The target was a bacterial methylated-DNA--[protein]-cysteine S-methyltransferase, a DNA repair protein.

Target sequence: MILKGTKFQLKVWKYLKSIPKGELRTYSQVAIAIKKPKAVRAVANAIGKNPYAPKIPCHRVIRSDGSLGGYSGKGGINTKRKLLKLEGILL

Starting nanobody sequence: QLQLVESGGGLVQAGGSMRLSCAASGSISGYRTGWHRQAPGKQRELVAAIVNGSTDYDDSVKGRFTISRDNTKNTVYLQMNSLKVEDTAVYYCARLNIGEPKVTQYWGQGTQVTVSS

Predicted complex (target, then binder):
């Protein structure tokens, strides 16, 4: 799969691919994981611009307060909730 | 380790009301906390959740159930009105746990709600 994006977007999306099915991260945890802990807003923007959902599993990232946030794939937040439920995640 | 204890379940006639309580051993402020239910032979499903004044309800309970909380008592409530037989389930309290490296949930042991016709 050939990914097109900025260097920062590619770093974020490559990390998202590594999140196992059935696991969640927060946007802040993603920022820490890519060694950019102060770049939480930029991480959220990159995740929101993911054009490869659900193959790049942006649905596995939620806000630090536990709210789902958005979903960039077709169907919006309803699809995000459905994907999480299929993975055994009950939010 | 956070403990969640549900209470208030029991037997109720259809059309009736019941209030569930979930007492937490620690803070619930700022953490998504809510209720899920599991009917016999079905998967556990979201009923209602609350975080920072925002609420989230399953469509099947909107207008009948109300989630609320008391942060001074670390307690979340579920007011259930106009109960239907299909609301029969074990009701579980859950609070989100933001840990490293991943997000998990704390769960209570559940309280049975049985709605008779």
């Amino acid at each position: 799969m050939i990914l097109k994006g900025t260097k920062f977007q590619l770093k974020v999306w490559k990390y998202l691919k590594s999140i196992p099915k059935g696991e969640l991260r927060t946007y802040s945890q993603v920022a820490i994981a890519i060694k950019k802990p102060k770049a939480v807003r930029a991480v959220a923007n990159a995740i929101g611009k993911n054009p490869y959902a659900p193959k790049i599993p942006c649905h596995r990232v939620i806000r630090s307060d536990g709210s789902l946030g958005g979903y960039s794939g077709k169907g919006g937040i309803n699809t995000k909730r459905k994907l999480l439920k299929l993975e055994g995640i009950l939010l | 380790q956070l403990q969640l204890v549900e209470s208030g379940g029991g037997l109720v006639q259809a059309g009736g009301s019941m209030r569930l309580s979930c007492a937490a051993s620690g803070s619930i402020s700022g953490y998504r906390t809510g209720w899920h239910r599991q009917a016999p032979g079905k998967q556990r499903e979201l009923v209602a959740a609350i975080v920072n004044g925002s609420t989230d309800y399953d469509d099947s309970v909107k207008g009948r159930f109300t989630i609320s909380r008391d942060n001074t008592k670390n307690t979340v409530y579920l007011q259930m009105n106009s109960l239907k037989v299909e609301d029969t389930a074990v009701y579980y309290c859950a609070r989100l746990n933001i840990g490293e490296p991943k997000v998990t949930q704390y769960w209570g042991q559940g309280t049975q709600v049985t709605v008779s016709s």

The site comprised target loop residues Glu23 to Thr26, Ser64 to Gly66 and Ile89 to Leu91, with helical Tyr15, Gln29 and Lys85. The nanobody's CDR3 loop ran along the first stretch, all three CDRs reached the second, and its framework covered the hydrophobic third.

Numbering is sequential along each chain and follows no antibody scheme; residues are the binder's unless assigned to the target. All structures and binding changes were computed, and none was confirmed by experiment. The starting nanobody was the first reference, the best design so far.

## Design 1: positions 98 and 103

CDR3 received glutamine in place of Ile98, which lay against target Thr26 and Ser64, and tyrosine in place of Val103, which paired backbones with target Leu24. Predicted binding stayed about level, and neither mutation was kept. Gln98 hydrogen-bonded to the target backbone at Ser64 and Asp65, while Tyr103 reached target Ile62 but lost the pairing. Gains and losses may have cancelled.

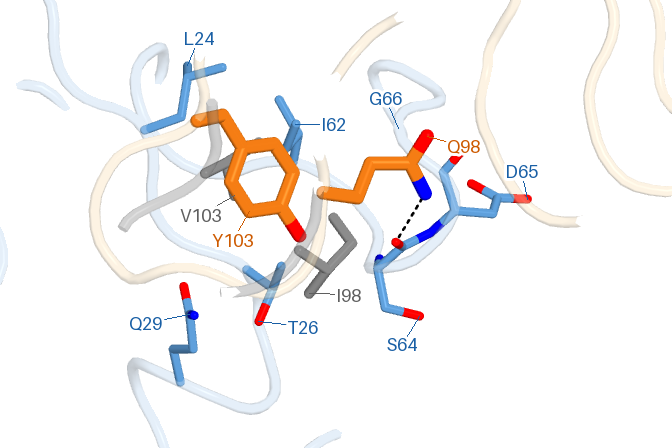
Gln98 and Tyr103 are shown near target Leu24, Ile62 and Ser64, with old side chains gray, new ones orange and target residues blue. Only one of the repeated predictions is pictured each time, with dashes for its possible hydrogen bonds; the text follows the consensus of the predictions, so the two can differ.

## Design 2: positions 30 and 51

Lysine went in place of CDR1's Gly30, which grazed target Asp65, and tyrosine in place of CDR2's Val51, which rested on it. Upon these mutations, the complex was predicted to form about as readily, so the reference stood. Lys30 found no lasting partner and Tyr51 met target Ser67, apparently trading one contact for another.

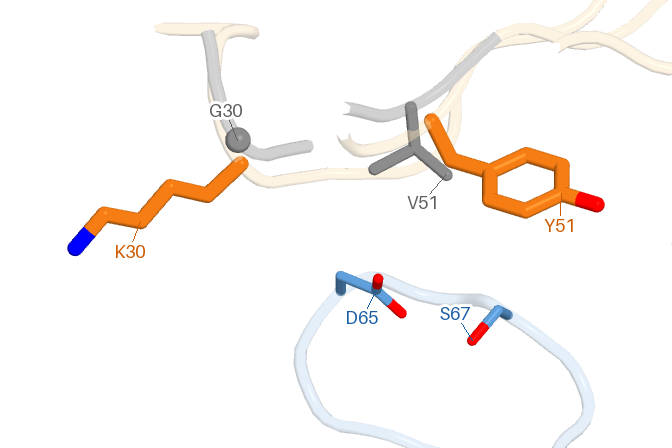
Lys30 and Tyr51 are shown with target Asp65 and Ser67.

## Design 3: positions 30 and 98

This design had alanine in place of Gly30, near target Asp65, and methionine in place of Ile98, against target Thr26 and Ser64. The pair was expected to leave affinity essentially intact and was dropped. Ala30 remained peripheral, and Met98 exchanged target Thr26 for Asp65, suggesting some tolerance at position 98.

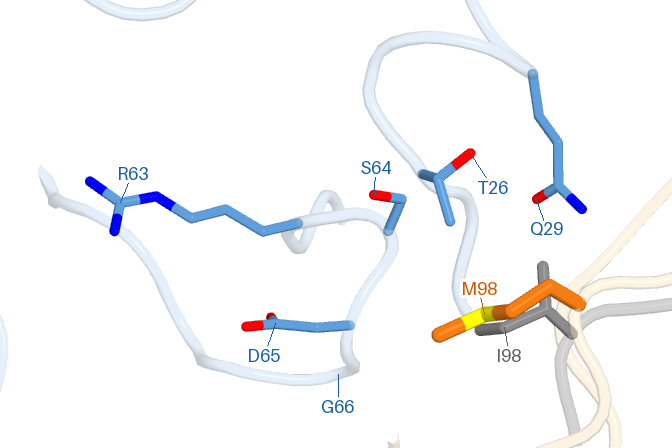
Met98 is shown with target Thr26, Ser64 and Asp65.

## Design 4: positions 100 and 101

CDR3 took threonine in place of Glu100, which brushed target Gln29 and Ile32, and valine in place of Pro101, whose backbone bonded to target Arg25. Together they seemed to enhance predicted affinity greatly, and this became the reference.

Val101 kept that bond, while new hydrogen bonds joined the Lys102 backbone to target Gln29 and Arg32 to the backbone of target Leu91. Removing proline's rigid ring or the negative charge may have let the loop settle better.

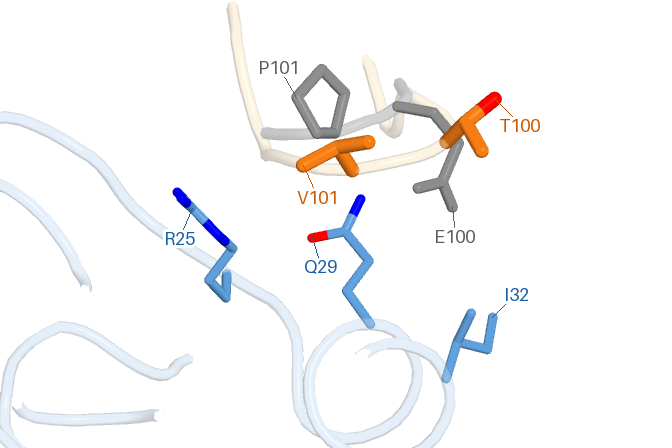
Thr100 and Val101 are shown with target Arg25, Gln29 and Ile32.

## Design 5: positions 96, 102 and 103

The mutations were asparagine in place of Leu96, isoleucine in place of Lys102 and tyrosine in place of Val103. Leu96 had made only glancing contacts, Lys102 a salt bridge with target Glu23, and Val103 the pairing with target Leu24. As a result, much predicted affinity was lost. No reliable bound arrangement emerged, so contacts could not explain why.

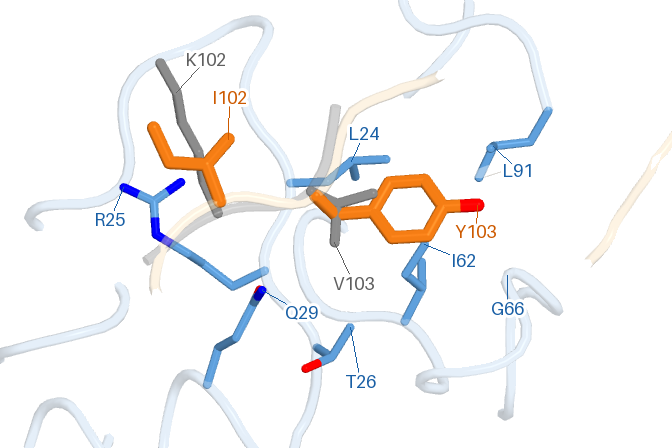
Ile102 and Tyr103 are shown with target Leu24, Arg25 and Gln29.

## Design 6: positions 99 and 102

Glutamate went in place of Gly99, whose backbone bonded to target Gln29, and serine in place of the salt-bridging Lys102. With these built in, the target was predicted to find the binder a far looser partner. Glu99 kept its bond, but the salt bridge and Val103's backbone pairing disappeared. A more negative loop probably suited target Glu23 poorly.

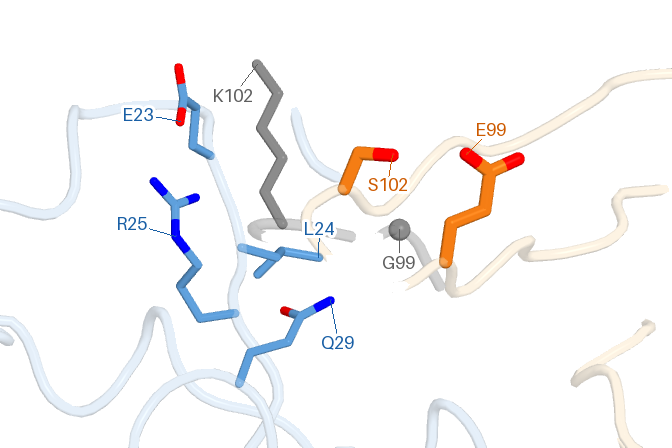
Glu99 and Ser102 are shown with target Glu23 and Gln29.

## Design 7: positions 32 and 98

This design put tyrosine in place of CDR1's Arg32, which contacted target Gly66 and Leu91, and leucine in place of Ile98, against target Thr26 and Ser64. Predicted binding went down. Tyr32 preserved arginine's packing without its hydrogen bond, Leu98 left target Thr26, and Gln105 and Trp107 released target Leu90. These losses may have added up.

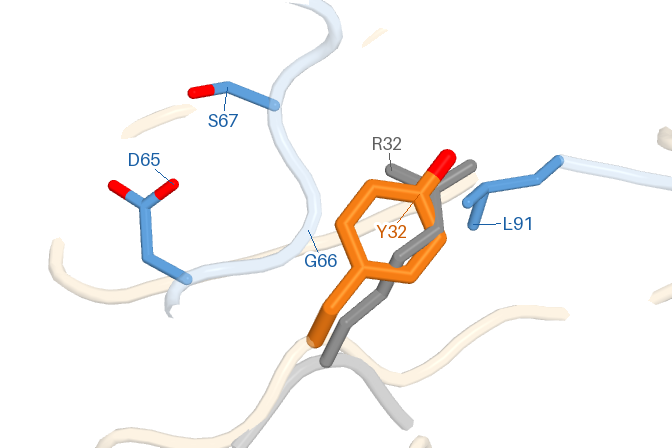
Tyr32 is shown with target Gly66 and Leu91.

## Design 8: positions 32, 99 and 102

Phenylalanine went in place of Arg32, glutamine in place of Gly99 and leucine in place of Lys102, replacing partners of target Leu91, Gln29 and Glu23, respectively. Upon these mutations, the modelled complex formed far less readily. The binder could not be placed reliably, so blaming the two lost positive charges would be conjecture.

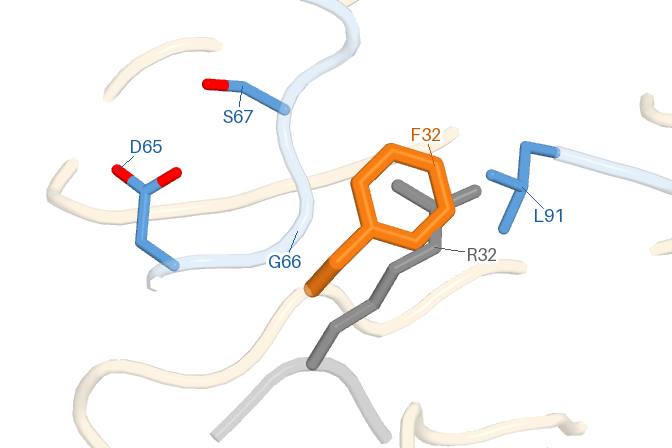
Phe32 is shown with target Asp65, Gly66 and Leu91.

## Design 9: positions 99, 101 and 102

CDR3 received arginine in place of Gly99, isoleucine in place of Val101 and tyrosine in place of Lys102, where it had held target Gln29, Arg25 and Glu23. The combination was expected to lower affinity sharply. Backbone bonds to target Gln29 survived, but the salt bridge and the bond to target Arg25 did not. A positive charge at 99 apparently could not compensate.

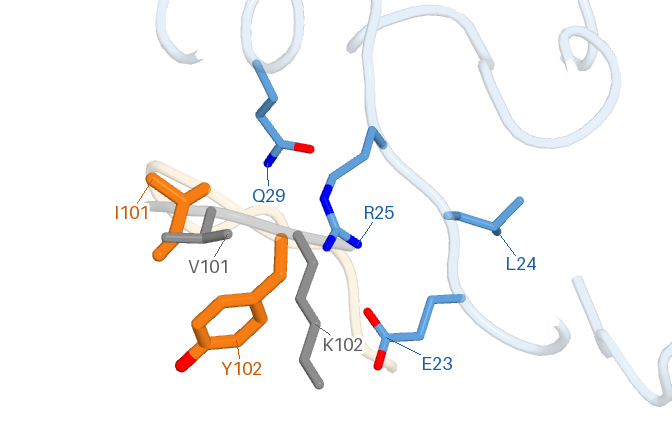
Ile101 and Tyr102 are shown with target Glu23 and Arg25.

## Design 10: positions 102 and 105

Leucine went in place of Lys102, the partner of target Glu23, and lysine in place of Gln105, which bonded to the backbone of target Leu90. The pair seemed to diminish predicted affinity. Lys105 kept that bond and touched target Leu91, so the missing salt bridge and loss of Val103's backbone pairing were likelier causes.

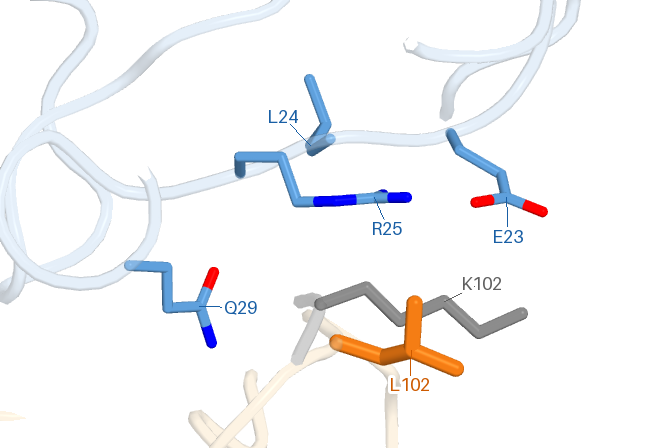
Leu102 is shown with target Glu23, Leu24 and Arg25.

## Design 11: positions 32 and 102

This design had phenylalanine in place of Arg32, hydrogen-bonded to target Leu91, and glutamine in place of Lys102, which lay along target Arg25 and bridged to Glu23. As a result, predicted affinity was lost. Both replacements preserved the packing, but arginine's hydrogen bond and lysine's salt bridge vanished, suggesting that shape alone was insufficient.

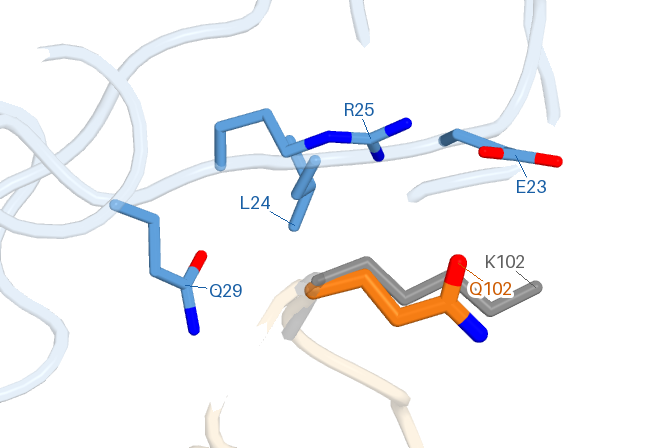
Gln102 is shown with target Glu23, Arg25 and Gln29.

## Design 12: positions 56, 103 and 105

Design 4, still the reference, received glutamine in place of CDR2's Asp56, threonine in place of Val103 and phenylalanine in place of Gln105. Asp56 had lacked a stable partner, Val103 had contacted target Leu24 and Arg25, and Gln105 target Leu90. The target was predicted to find this binder a tighter partner, and it became the reference.

Thr103, shaped like valine but bearing a hydroxyl, kept the backbone pairing and added a hydrogen bond to target Gln29. Phe105 lay against hydrophobic target Leu91, which Gln56 only grazed. The new bond and packing plausibly outweighed losses elsewhere, including Arg32's hydrogen bond.

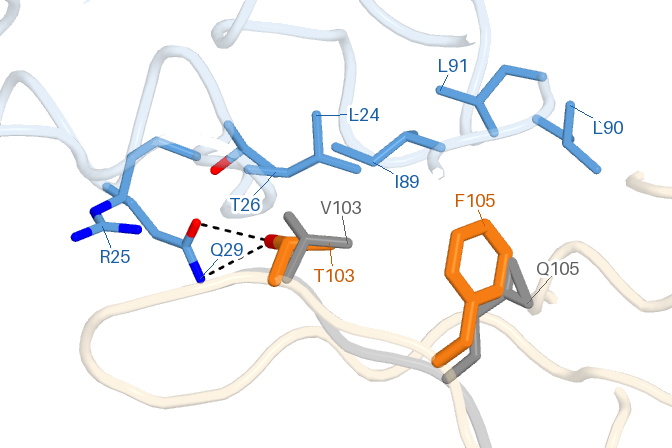
Thr103 and Phe105 are shown with target Leu24, Gln29 and Leu91.

## Design 13: positions 96 and 103

Threonine went in place of Leu96, which skimmed target Ser64 to Gly66, and serine in place of Thr103, which held target Leu24 and Gln29. Predicted binding fell steeply. There was no dependable complex to inspect, though the smaller side chains may have supported CDR3 less well.

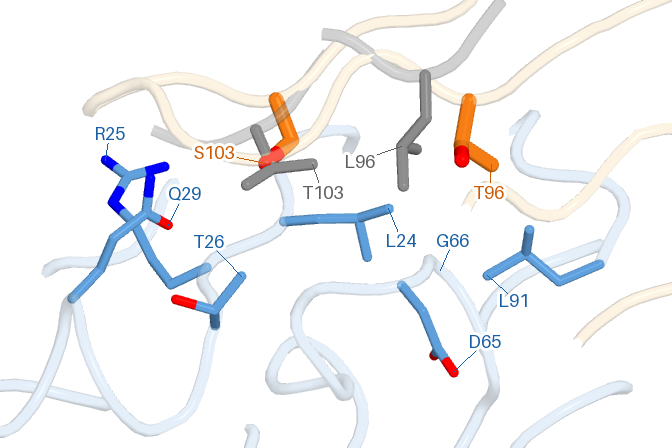
Thr96 and Ser103 are shown with target Leu24, Gln29 and Gly66.

## Design 14: positions 103 and 105

The mutations were valine in place of Thr103, bonded to target Gln29, and serine in place of Phe105, against target Leu91. Upon these changes, the modelled complex formed far less readily. Val103 kept the backbone pairing but lacked the bond to target Gln29, and Ser105 made no lasting contact. Either loss could have contributed.

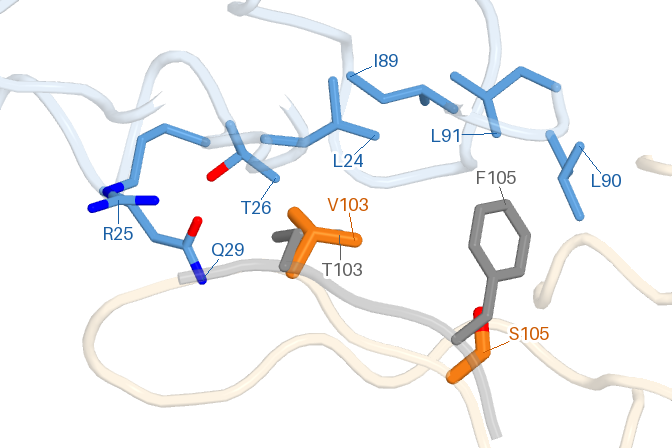
Val103 and Ser105 are shown with target Leu24, Gln29 and Leu91.

## Design 15: positions 98, 99 and 101

CDR3 took proline in place of Ile98, aspartate in place of Gly99 and leucine in place of Val101, where it had met target Ser64, Gln29 and Arg25, respectively. These were expected to lower affinity greatly. Asp99 kept its backbone bond, but Pro98 and Leu101 made only faint contact. The unchanged Lys102 lost its salt bridge, suggesting a displaced loop.

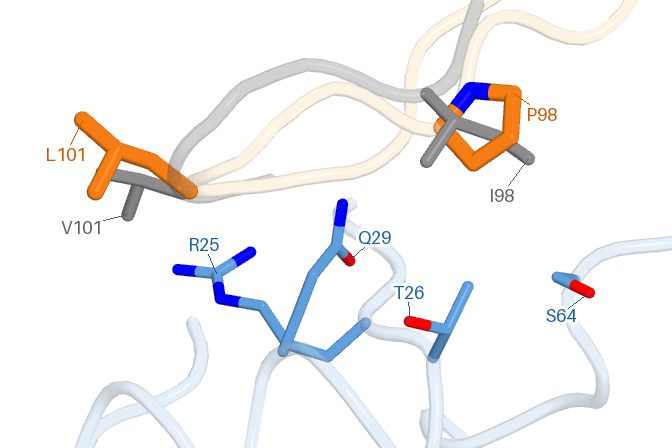
Pro98 and Leu101 are shown with target Arg25, Gln29 and Ser64.

## Design 16: positions 52, 99 and 100

Methionine went in place of CDR2's Asn52, which had no regular partner, with glutamate in place of Gly99 and valine in place of Thr100, both beside target Gln29. Together they seemed to diminish predicted affinity severely. Met52 reached target Asp65, but Lys102 again lost its salt bridge. An acid at 99 may have distorted the loop or competed for the lysine.

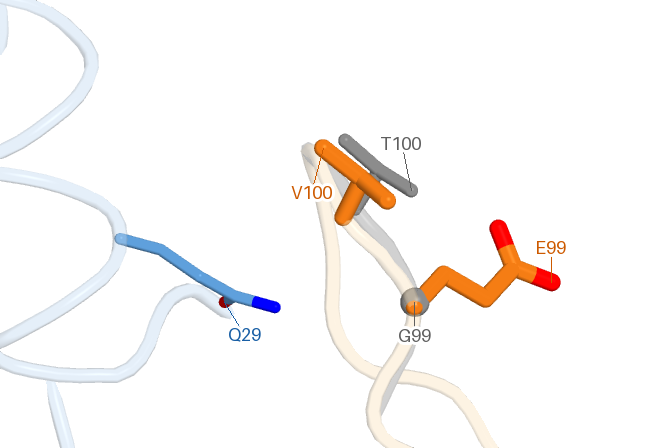
Glu99 and Val100 are shown with target Gln29.

## Design 17: positions 100 and 105

Two starting residues returned: glutamate in place of Thr100, which brushed target Gln29, and glutamine in place of Phe105, against target Leu91. As a result, much predicted affinity was lost. Gln105 traded that packing for its former bond to target Leu90, perhaps a poor exchange. Glu100 still made little contact, although its charge may have mattered.

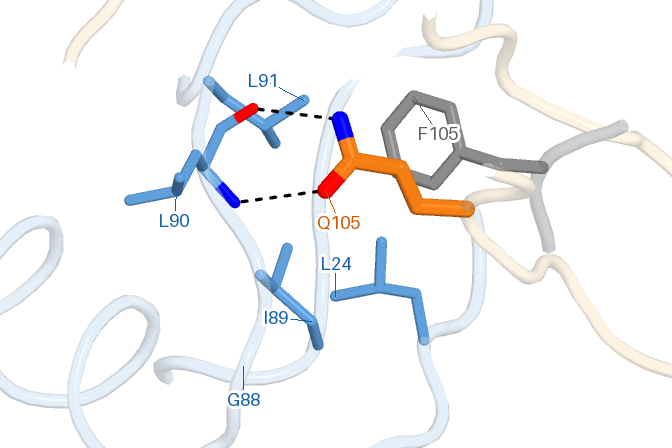
Gln105 is shown with target Leu90 and Leu91.

## What the predictions favored

Design 12 was the best overall, with predicted binding far above the start. It carried Gln56, Thr100, Val101, Thr103 and Phe105.

Final sequence: QLQLVESGGGLVQAGGSMRLSCAASGSISGYRTGWHRQAPGKQRELVAAIVNGSTQYDDSVKGRFTISRDNTKNTVYLQMNSLKVEDTAVYYCARLNIGTVKTTFYWGQGTQVTVSS

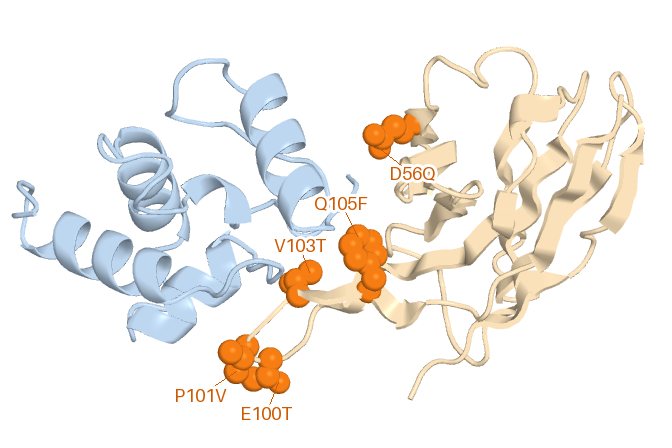
The final complex is shown with the target pale blue, the binder pale orange and mutated side chains as orange spheres.

The predictions favored a CDR3 whose backbone bonded to target Leu24, Arg25 and Gln29. That went with flexible glycine at 99, small neutral branched residues at 100 and 101, positive lysine at 102 for target Glu23, and threonine's branch and hydroxyl at 103. Target Leu90 and Leu91 suited broad packing from aromatic Phe105, Arg32 and framework His36, Arg44 and Leu46.

Positions 30, 51 and 98 tolerated some variation. The predictions argued against replacing Gly99, Lys102 or Phe105, making Arg32 aromatic, or making Leu96 polar. Because mutations always came in groups, each of these preferences remained an inference.